# Side-chain replacements in a minibinder against an archaeal TATA-box-binding protein

The binder covered a broad face of an archaeal TATA-box-binding protein, formed by β-strands and their adjoining loops. This surface combined aromatic and aliphatic side chains with polar and charged ones. The 80-residue starting design had four helices and made most of its contacts through helices 1 and 4. All structures and outcomes described here were computed, and none was tested experimentally.

Target sequence: MGLINEDINVQNIVVTEQLNNPIDVNALGKFEKKGFKYNKEKFPGVFFHDSIDKKITFIIFKTGKIVCTGAKSMRAVNSALTRLIKILNKLGFKVKQKKELKIRNLVVTSYIKKIPRMFELAAMLDNIEYNPEVFPGIIYREKNKEYSAAILIFKTGRIVCAGIKNIDIAKRAISDFQKKIILNKNKDTNSQSLASQDFF

Starting design: MRRPVSAELLQYLLASVMALSDLSEEQRERWLRSAIREVRRQVGDRRVARQVIHILERAYENAENENEIGELFARLLEYE

Modelled complex:
């Protein structure tokens, strides 16, 4: 059917990596002019934004654990990590990646054309939360033998899927959801539903 | 203002939420108090501020629950 939007985008990848050695975060934090921001009263890790892909943020812990957020591809993750390691070594921190990258979260997005009204959607689905005073979208939670995901649905037709750590599985989860909405929409085609306005 | 939450604040919140499991309970409490203070100071839209604070409080309460944190990260990202 031509109503399913096949444009599925990776919006944000969260990865962790481990350096071969612990790192002196107090010493690293002294390089504020190089972009390393550290305030142990606020947070026990050093923040660093990648100079090329400014959306990418690193947290560096004294154990050598690195958290990387903001990348839109694994190529971007690997490129940013390479730049970070190079900078750290240039500053005298003798470190290298252990190459133990693990995807911790993926945010994948898509779009549904002709999305039903939010309260109609909420009535069609199980395991949903919708309270626009708390969050403007419907939160639909799906758990099956293949994956566990949270799917956010907005009145614009925007769909956001999180919690799955494999890109292909996340794309299937979005596709499955789109099919689910179409199937239920066809059941209710003649209902002329007078569902509540999108309040609350 | 075009963005309800500044890019700098949002990047900090997003990264720190994903790192909460690496923090002690005391460090999580300090993070939460500091993060709420920054949201109240920087986010002018009171409804948006309340929505973001709710997400941060849920992240604090569920810091060890990887599925919950992943969901909350995605909700927070919608304020970009």
């Amino acid at each position: 059917m031509g109503l399913i939007n096949e444009d599925i985008n990776v919006q944000n990848i969260v990865v962790t990596e481990q350096l071969n050695n612990p790192i002196d975060v107090n010493a690293l934090g002294k390089f504020e002019k190089k972009g390393f921001k550290y305030n142990k009263e606020k947070f026990p890790g050093v923040f660093f934004h990648d100079s090329i892909d400014k959306k990418i943020t690193f947290i560096i812990f004294k154990t050598g654990k690195i958290v990387c957020t903001g990348a839109k591809s694994m190529r971007a993750v690997n490129s940013a990590l390479t730049r970070l390691i190079k900078i750290l070594n240039k500053l005298g921190f003798k470190v290298k990646q252990k190459k133990e990258l693990k995807i911790r979260n993926l945010v994948v997005t898509s779009y549904i054309k002709k999305i039903p009204r939010m309260f109609e959607l909420a009535a069609m689905l199980d395991n949903i939360e919708y309270n626009p005073e708390v969050f403007p979208g419907i939160i639909y939670r799906e758990k099956n033998k293949e994956y566990s995901a949270a799917i956010l649905i907005f009145k614009t037709g925007r769909i956001v899927c999180a919690g799955i750590k494999n890109i292909d599985i996340a794309k299937r989860a979005i596709s499955d959801f789109q099919k689910k909405i179409i199937l239920n929409k066809n059941k209710d085609t003649n209902s002329q539903s007078l569902a509540s306005q999108d309040f609350f | 203002m075009r963005r309800p939450v500044s890019a700098e604040l949002l990047q900090y919140l997003l990264a720190s939420v994903m790192a909460l499991s690496d923090l002690s309970e005391e460090q999580r409490e300090r993070w939460l108090r500091s993060a709420i203070r920054e949201v109240r100071r920087q986010v002018g839209d009171r409804r948006v501020a309340r929505q973001v604070i709710h997400i941060l409080e849920r992240a604090y309460e569920n810091a060890e629950n990887e599925n919950e944190i992943g969901e909350l990260f995605a909700r927070l990202l919608e304020y970009e």

Each candidate was made from, and compared with, the working design, meaning the best one found up to that point. Replacements always refer to the binder.

## 1. F73S/Y79K

In helix 4, Phe73 lay against the target's Asn12, Val14, Thr69 and Val107, while Tyr79 touched target Phe135. The candidate underperformed severely in silico and could not be placed reliably on the target. Removing two aromatic rings probably cost too much packing, although their contributions were not separated.

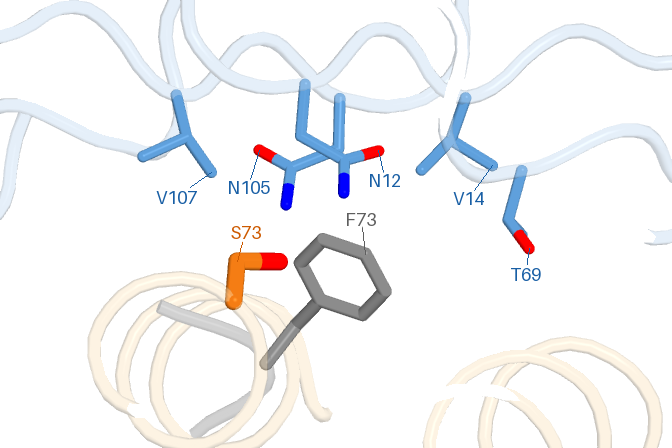
F73S laid onto the starting pose near target Asn12, Val14, Thr69 and Val107, with the old side chain gray, the new one orange and target residues blue. Only one of the repeated predictions is pictured each time, with dashes for its possible hydrogen bonds; the description keeps to bonds found in a majority of the models.

## 2. R75V

Arg75, in helix 4, rested on the target's Phe135, Ile139 and Leu152, close to the like charge of target Arg141. Valine produced a large predicted loss, with no dependable binding pose. Arginine's long side chain can pack against hydrophobic residues, and the short, branched valine probably lacked that reach.

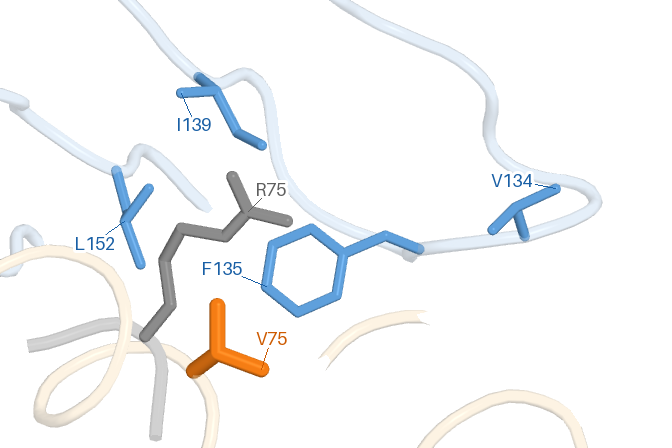
R75V beside target Phe135, Ile139 and Leu152.

## 3. D22G

Asp22, in helix 1, touched target Phe61 and formed a salt bridge with target Lys65. The modelled interface was about as good with glycine. Gly22 made no persistent contact, and binder Leu23 lost its contact with Phe61, suggesting that these interactions contributed little. The starting design was retained.

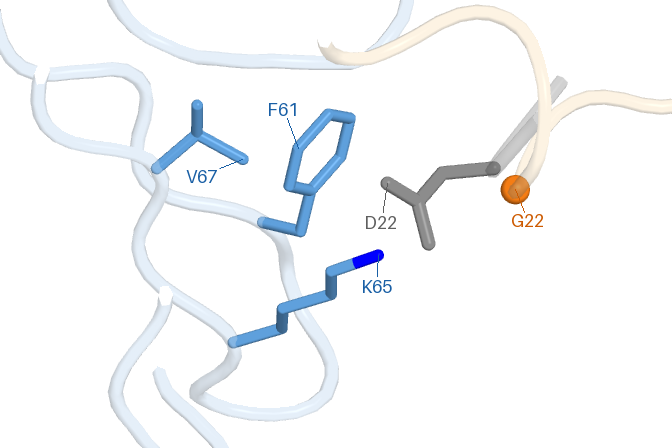
D22G near target Phe61, Lys65 and Val67.

## 4. F73I/L77I

Phe73 and Leu77, a turn apart in helix 4, both contacted the target's Asn12 and Val107, and Leu77 also reached target Gln11. The double replacement was computed to be strongly unfavorable. Ile77 kept leucine's partners, but Ile73 only grazed target Asn105 and Val107. Lost ring packing was the likelier cause, though two β-branched residues may also have strained the helix.

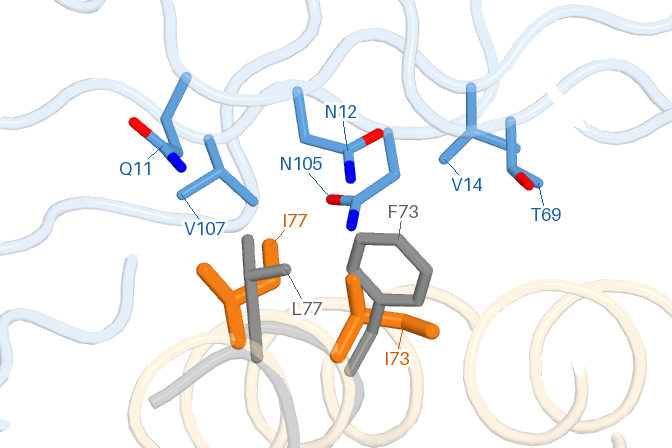
F73I/L77I with target Gln11, Asn12, Val14, Thr69 and Val107.

## 5. A19G/D22E

In helix 1, Ala19 sat against the target's Phe43 and Phe61, a turn from Asp22 and its salt bridge to target Lys65. The pair gave a predicted gain, and this candidate became the working design. Gly19 made only marginal contact, while Glu22 kept both Phe61 and the salt bridge. A closer approach of the helix or glutamate's longer reach might have helped, but the contacts did not establish either.

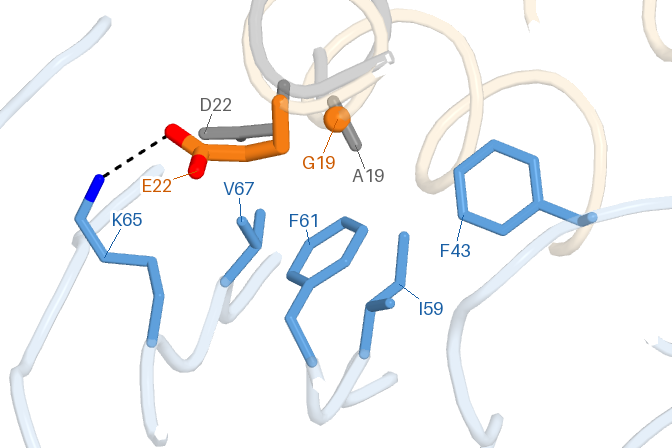
A19G/D22E facing target Phe43, Phe61 and Lys65.

## 6. A15G

Ala15, in helix 1, packed against the target's Phe47, Thr57 and Ile59. Its replacement was computed to be roughly neutral and was not kept. Glycine scarcely touched the target, but binder Tyr12 gained a contact with target Phe43, and binder Arg30 with target Glu41. These may have offset the missing methyl group.

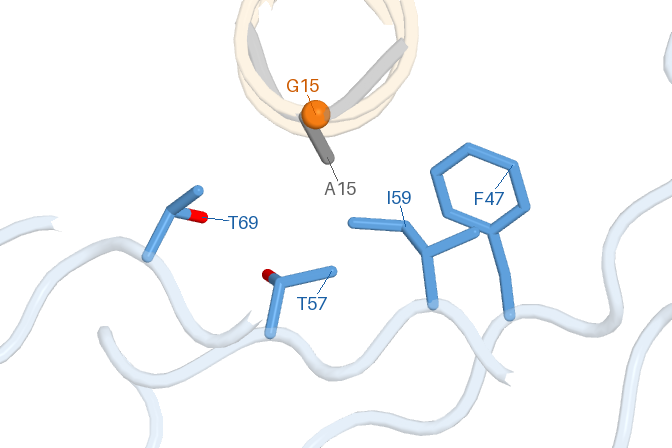
A15G over target Phe47, Thr57 and Ile59.

## 7. E78Q

Glu78, in helix 4, contacted the target's Phe135 and Phe154 and paired with target Arg158. Glutamine brought neither a predicted gain nor a loss, so glutamate stayed. Gln78 kept both aromatic contacts, added target Val160 and hydrogen-bonded to Arg158. A neutral polar group of similar length apparently served as well as the charge.

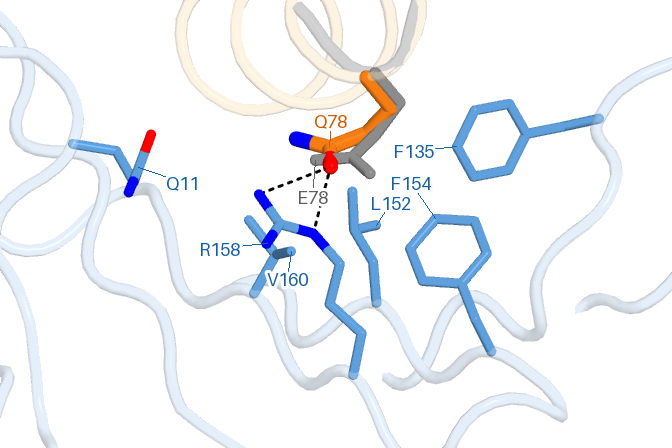
E78Q among target Phe135, Phe154, Arg158 and Val160.

## 8. N67A/F73M

In helix 4, Asn67 lightly brushed the target's Ser148 and Gly163, whereas Phe73 covered the patch around target Val14 and Val107. The modelled interface deteriorated. Ala67 had no lasting contact, and Met73 retained only target Asn12 and Val14. The backbone hydrogen bond from binder Gly70 to target Asn105 also disappeared, as did the contact of binder Tyr79 with target Phe135. Methionine probably covered the patch less fully than a flat ring, although N67A may have contributed.

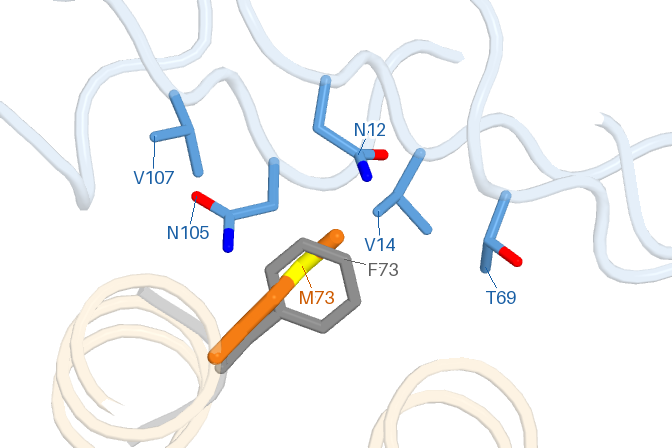
F73M near target Asn12, Val14, Thr69 and Val107.

## 9. M18I/S34Y

Met18, in helix 1, lay on the target's Val14 and Thr69, and Ser34, in helix 2, just reached target Lys42. A large predicted loss followed, and no reliable pose emerged. Isoleucine's branching or tyrosine's bulk could have disturbed the fit, but the two could not be distinguished.

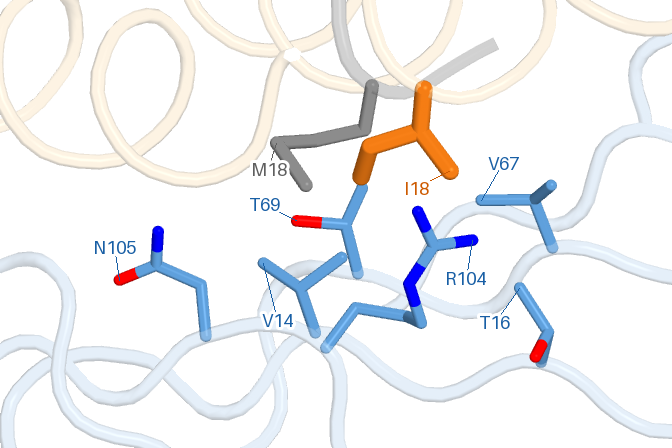
M18I beside target Val14, Val67 and Thr69.

## 10. E71D

Glu71, in helix 4, touched target Ala150 and formed a salt bridge with target Arg141. The candidate performed on a par with the working design in silico and was set aside. Asp71 preserved both interactions, so the shorter acid appeared sufficient. New salt bridges, from binder Arg58 to target Glu129 and from binder Glu68 to Arg141, brought no net benefit.

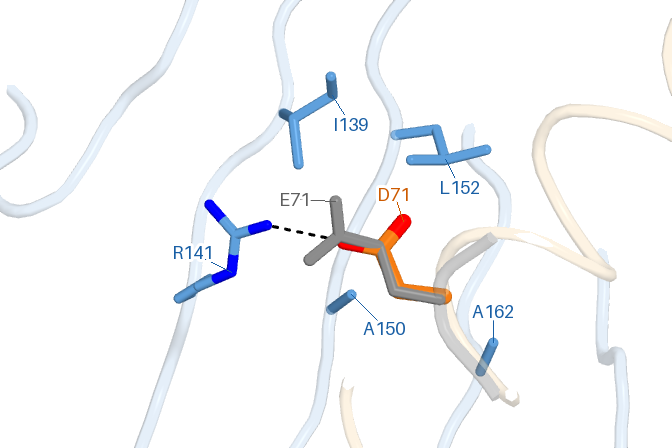
E71D with target Ile139, Arg141 and Ala150.

## 11. Q27E

Gln27, in helix 2, rested on Pro44 in a target loop. With glutamate the modelled interface improved, and the replacement was carried forward. Glu27 still touched Pro44, while a salt bridge appeared elsewhere, between binder Glu8 and target Lys37. Added negative charge may have suited this lysine-rich loop, but the local contact did not explain the gain.

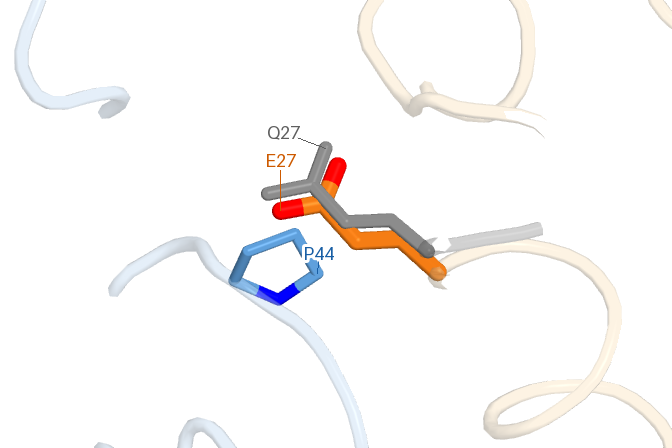
Q27E next to target Pro44.

## 12. F73T/Y79W

This candidate altered the two helix 4 aromatics, Phe73 on the target's Val14 and Val107 patch and Tyr79 on target Phe135. It was computed to be highly unfavorable, and its placement on the target was uncertain. As with F73S/Y79K, a small polar residue at position 73 probably left the patch uncovered, though tryptophan's bulk could also have interfered.

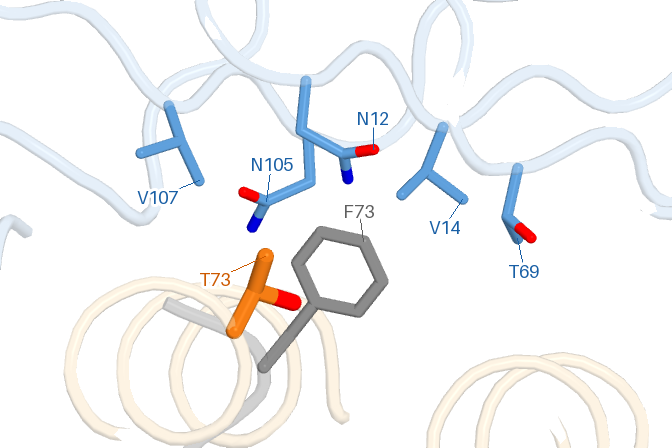
F73T against target Asn12, Val14, Thr69 and Val107.

## 13. S16D/A74V

Ser16, in helix 1, touched target Phe43, and Ala74, in helix 4, touched target Val107. The modelled interface deteriorated sharply. Asp16 remained against Phe43, and Val74 added the target's Leu152, Val160 and Ala162. However, binder Ser34, Glu71 and Phe73 lost their respective contacts with target Lys42, Ile139 and Thr69. Valine may have wedged helix 4 outward, or aspartate may have been poorly accommodated against an aromatic ring.

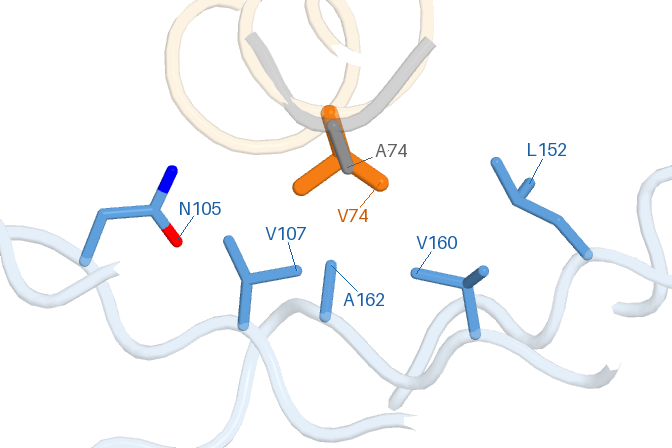
A74V facing target Val107, Leu152, Val160 and Ala162.

## 14. R75Q

Arg75 still spanned the target's Phe135, Ile139 and Leu152, near target Arg141. Glutamine underperformed in silico. It kept Phe135 and Leu152 but missed Ile139, while binder Glu71 also lost Ile139 and binder Phe73 lost target Thr69. Together with the larger loss for valine, this suggested that side-chain reach outweighed any relief of charge repulsion.

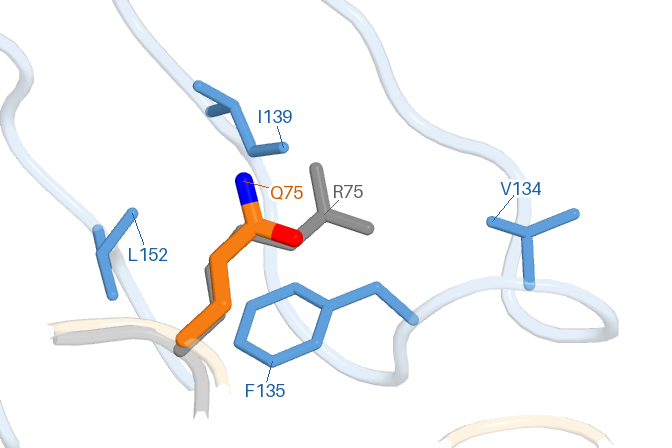
R75Q near target Phe135, Ile139 and Leu152.

## 15. E71V

Glu71 contacted the target's Ile139 and Ala150 and was paired with target Arg141. The valine candidate outperformed the working design in silico and replaced it. Val71 packed only against Ala150, binder Glu68 took over the salt bridge, and binder Arg75 no longer lay close to Arg141. Because the Glu68 bridge had also appeared with E71D without a gain, the benefit more plausibly came from a nonpolar group beside Ala150 or from reduced repulsion between the arginines.

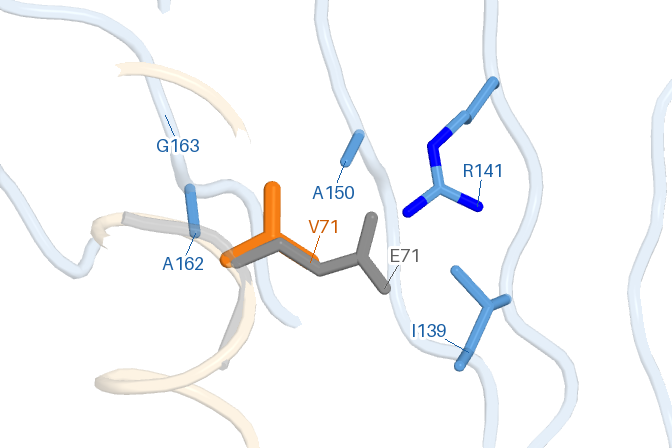
E71V among target Ile139, Arg141, Ala150 and Ala162.

## The final design and the target's preferences

The best design carried A19G/D22E/Q27E/E71V. It showed a large predicted gain over the start, and its interface was modelled with confidence.

Final design: MRRPVSAELLQYLLASVMGLSELSEEERERWLRSAIREVRRQVGDRRVARQVIHILERAYENAENENEIGVLFARLLEYE

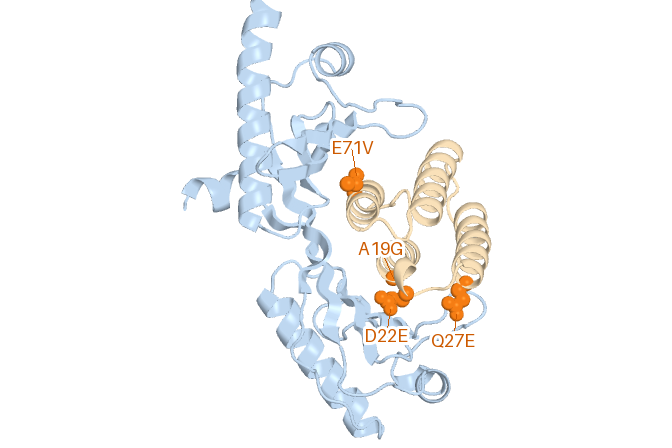
The final complex, with the target pale blue, the binder pale orange and side chains that differ from the start as orange spheres.

The predictions favored keeping the packing of helix 4 intact. The binder's long Arg75 across target Phe135, Ile139 and Leu152 had the most direct support, since both shorter replacements lost ground. Phe73 over the target's Val14 and Val107 also appeared central: every candidate lacking it underperformed, although each carried a second replacement. Binder position 71 favored valine over either acid, with binder Glu68 pairing with target Arg141, and position 78 accepted glutamate or glutamine opposite target Arg158.

On the other side of the interface, the predictions favored binder Gly19 together with Glu22 near target Phe61 and Lys65, and binder Glu27 beside the loop bearing target Pro44. Binder position 15 tolerated either alanine or glycine.

The changes to avoid, according to the predictions, were shortening Arg75, giving up the Phe73 ring, and the combinations M18I/S34Y and S16D/A74V. Binder Ser16, Met18, Ser34 and Ala74 therefore remained the safer choices, and extra contacts at one position were no guarantee of a better modelled interface.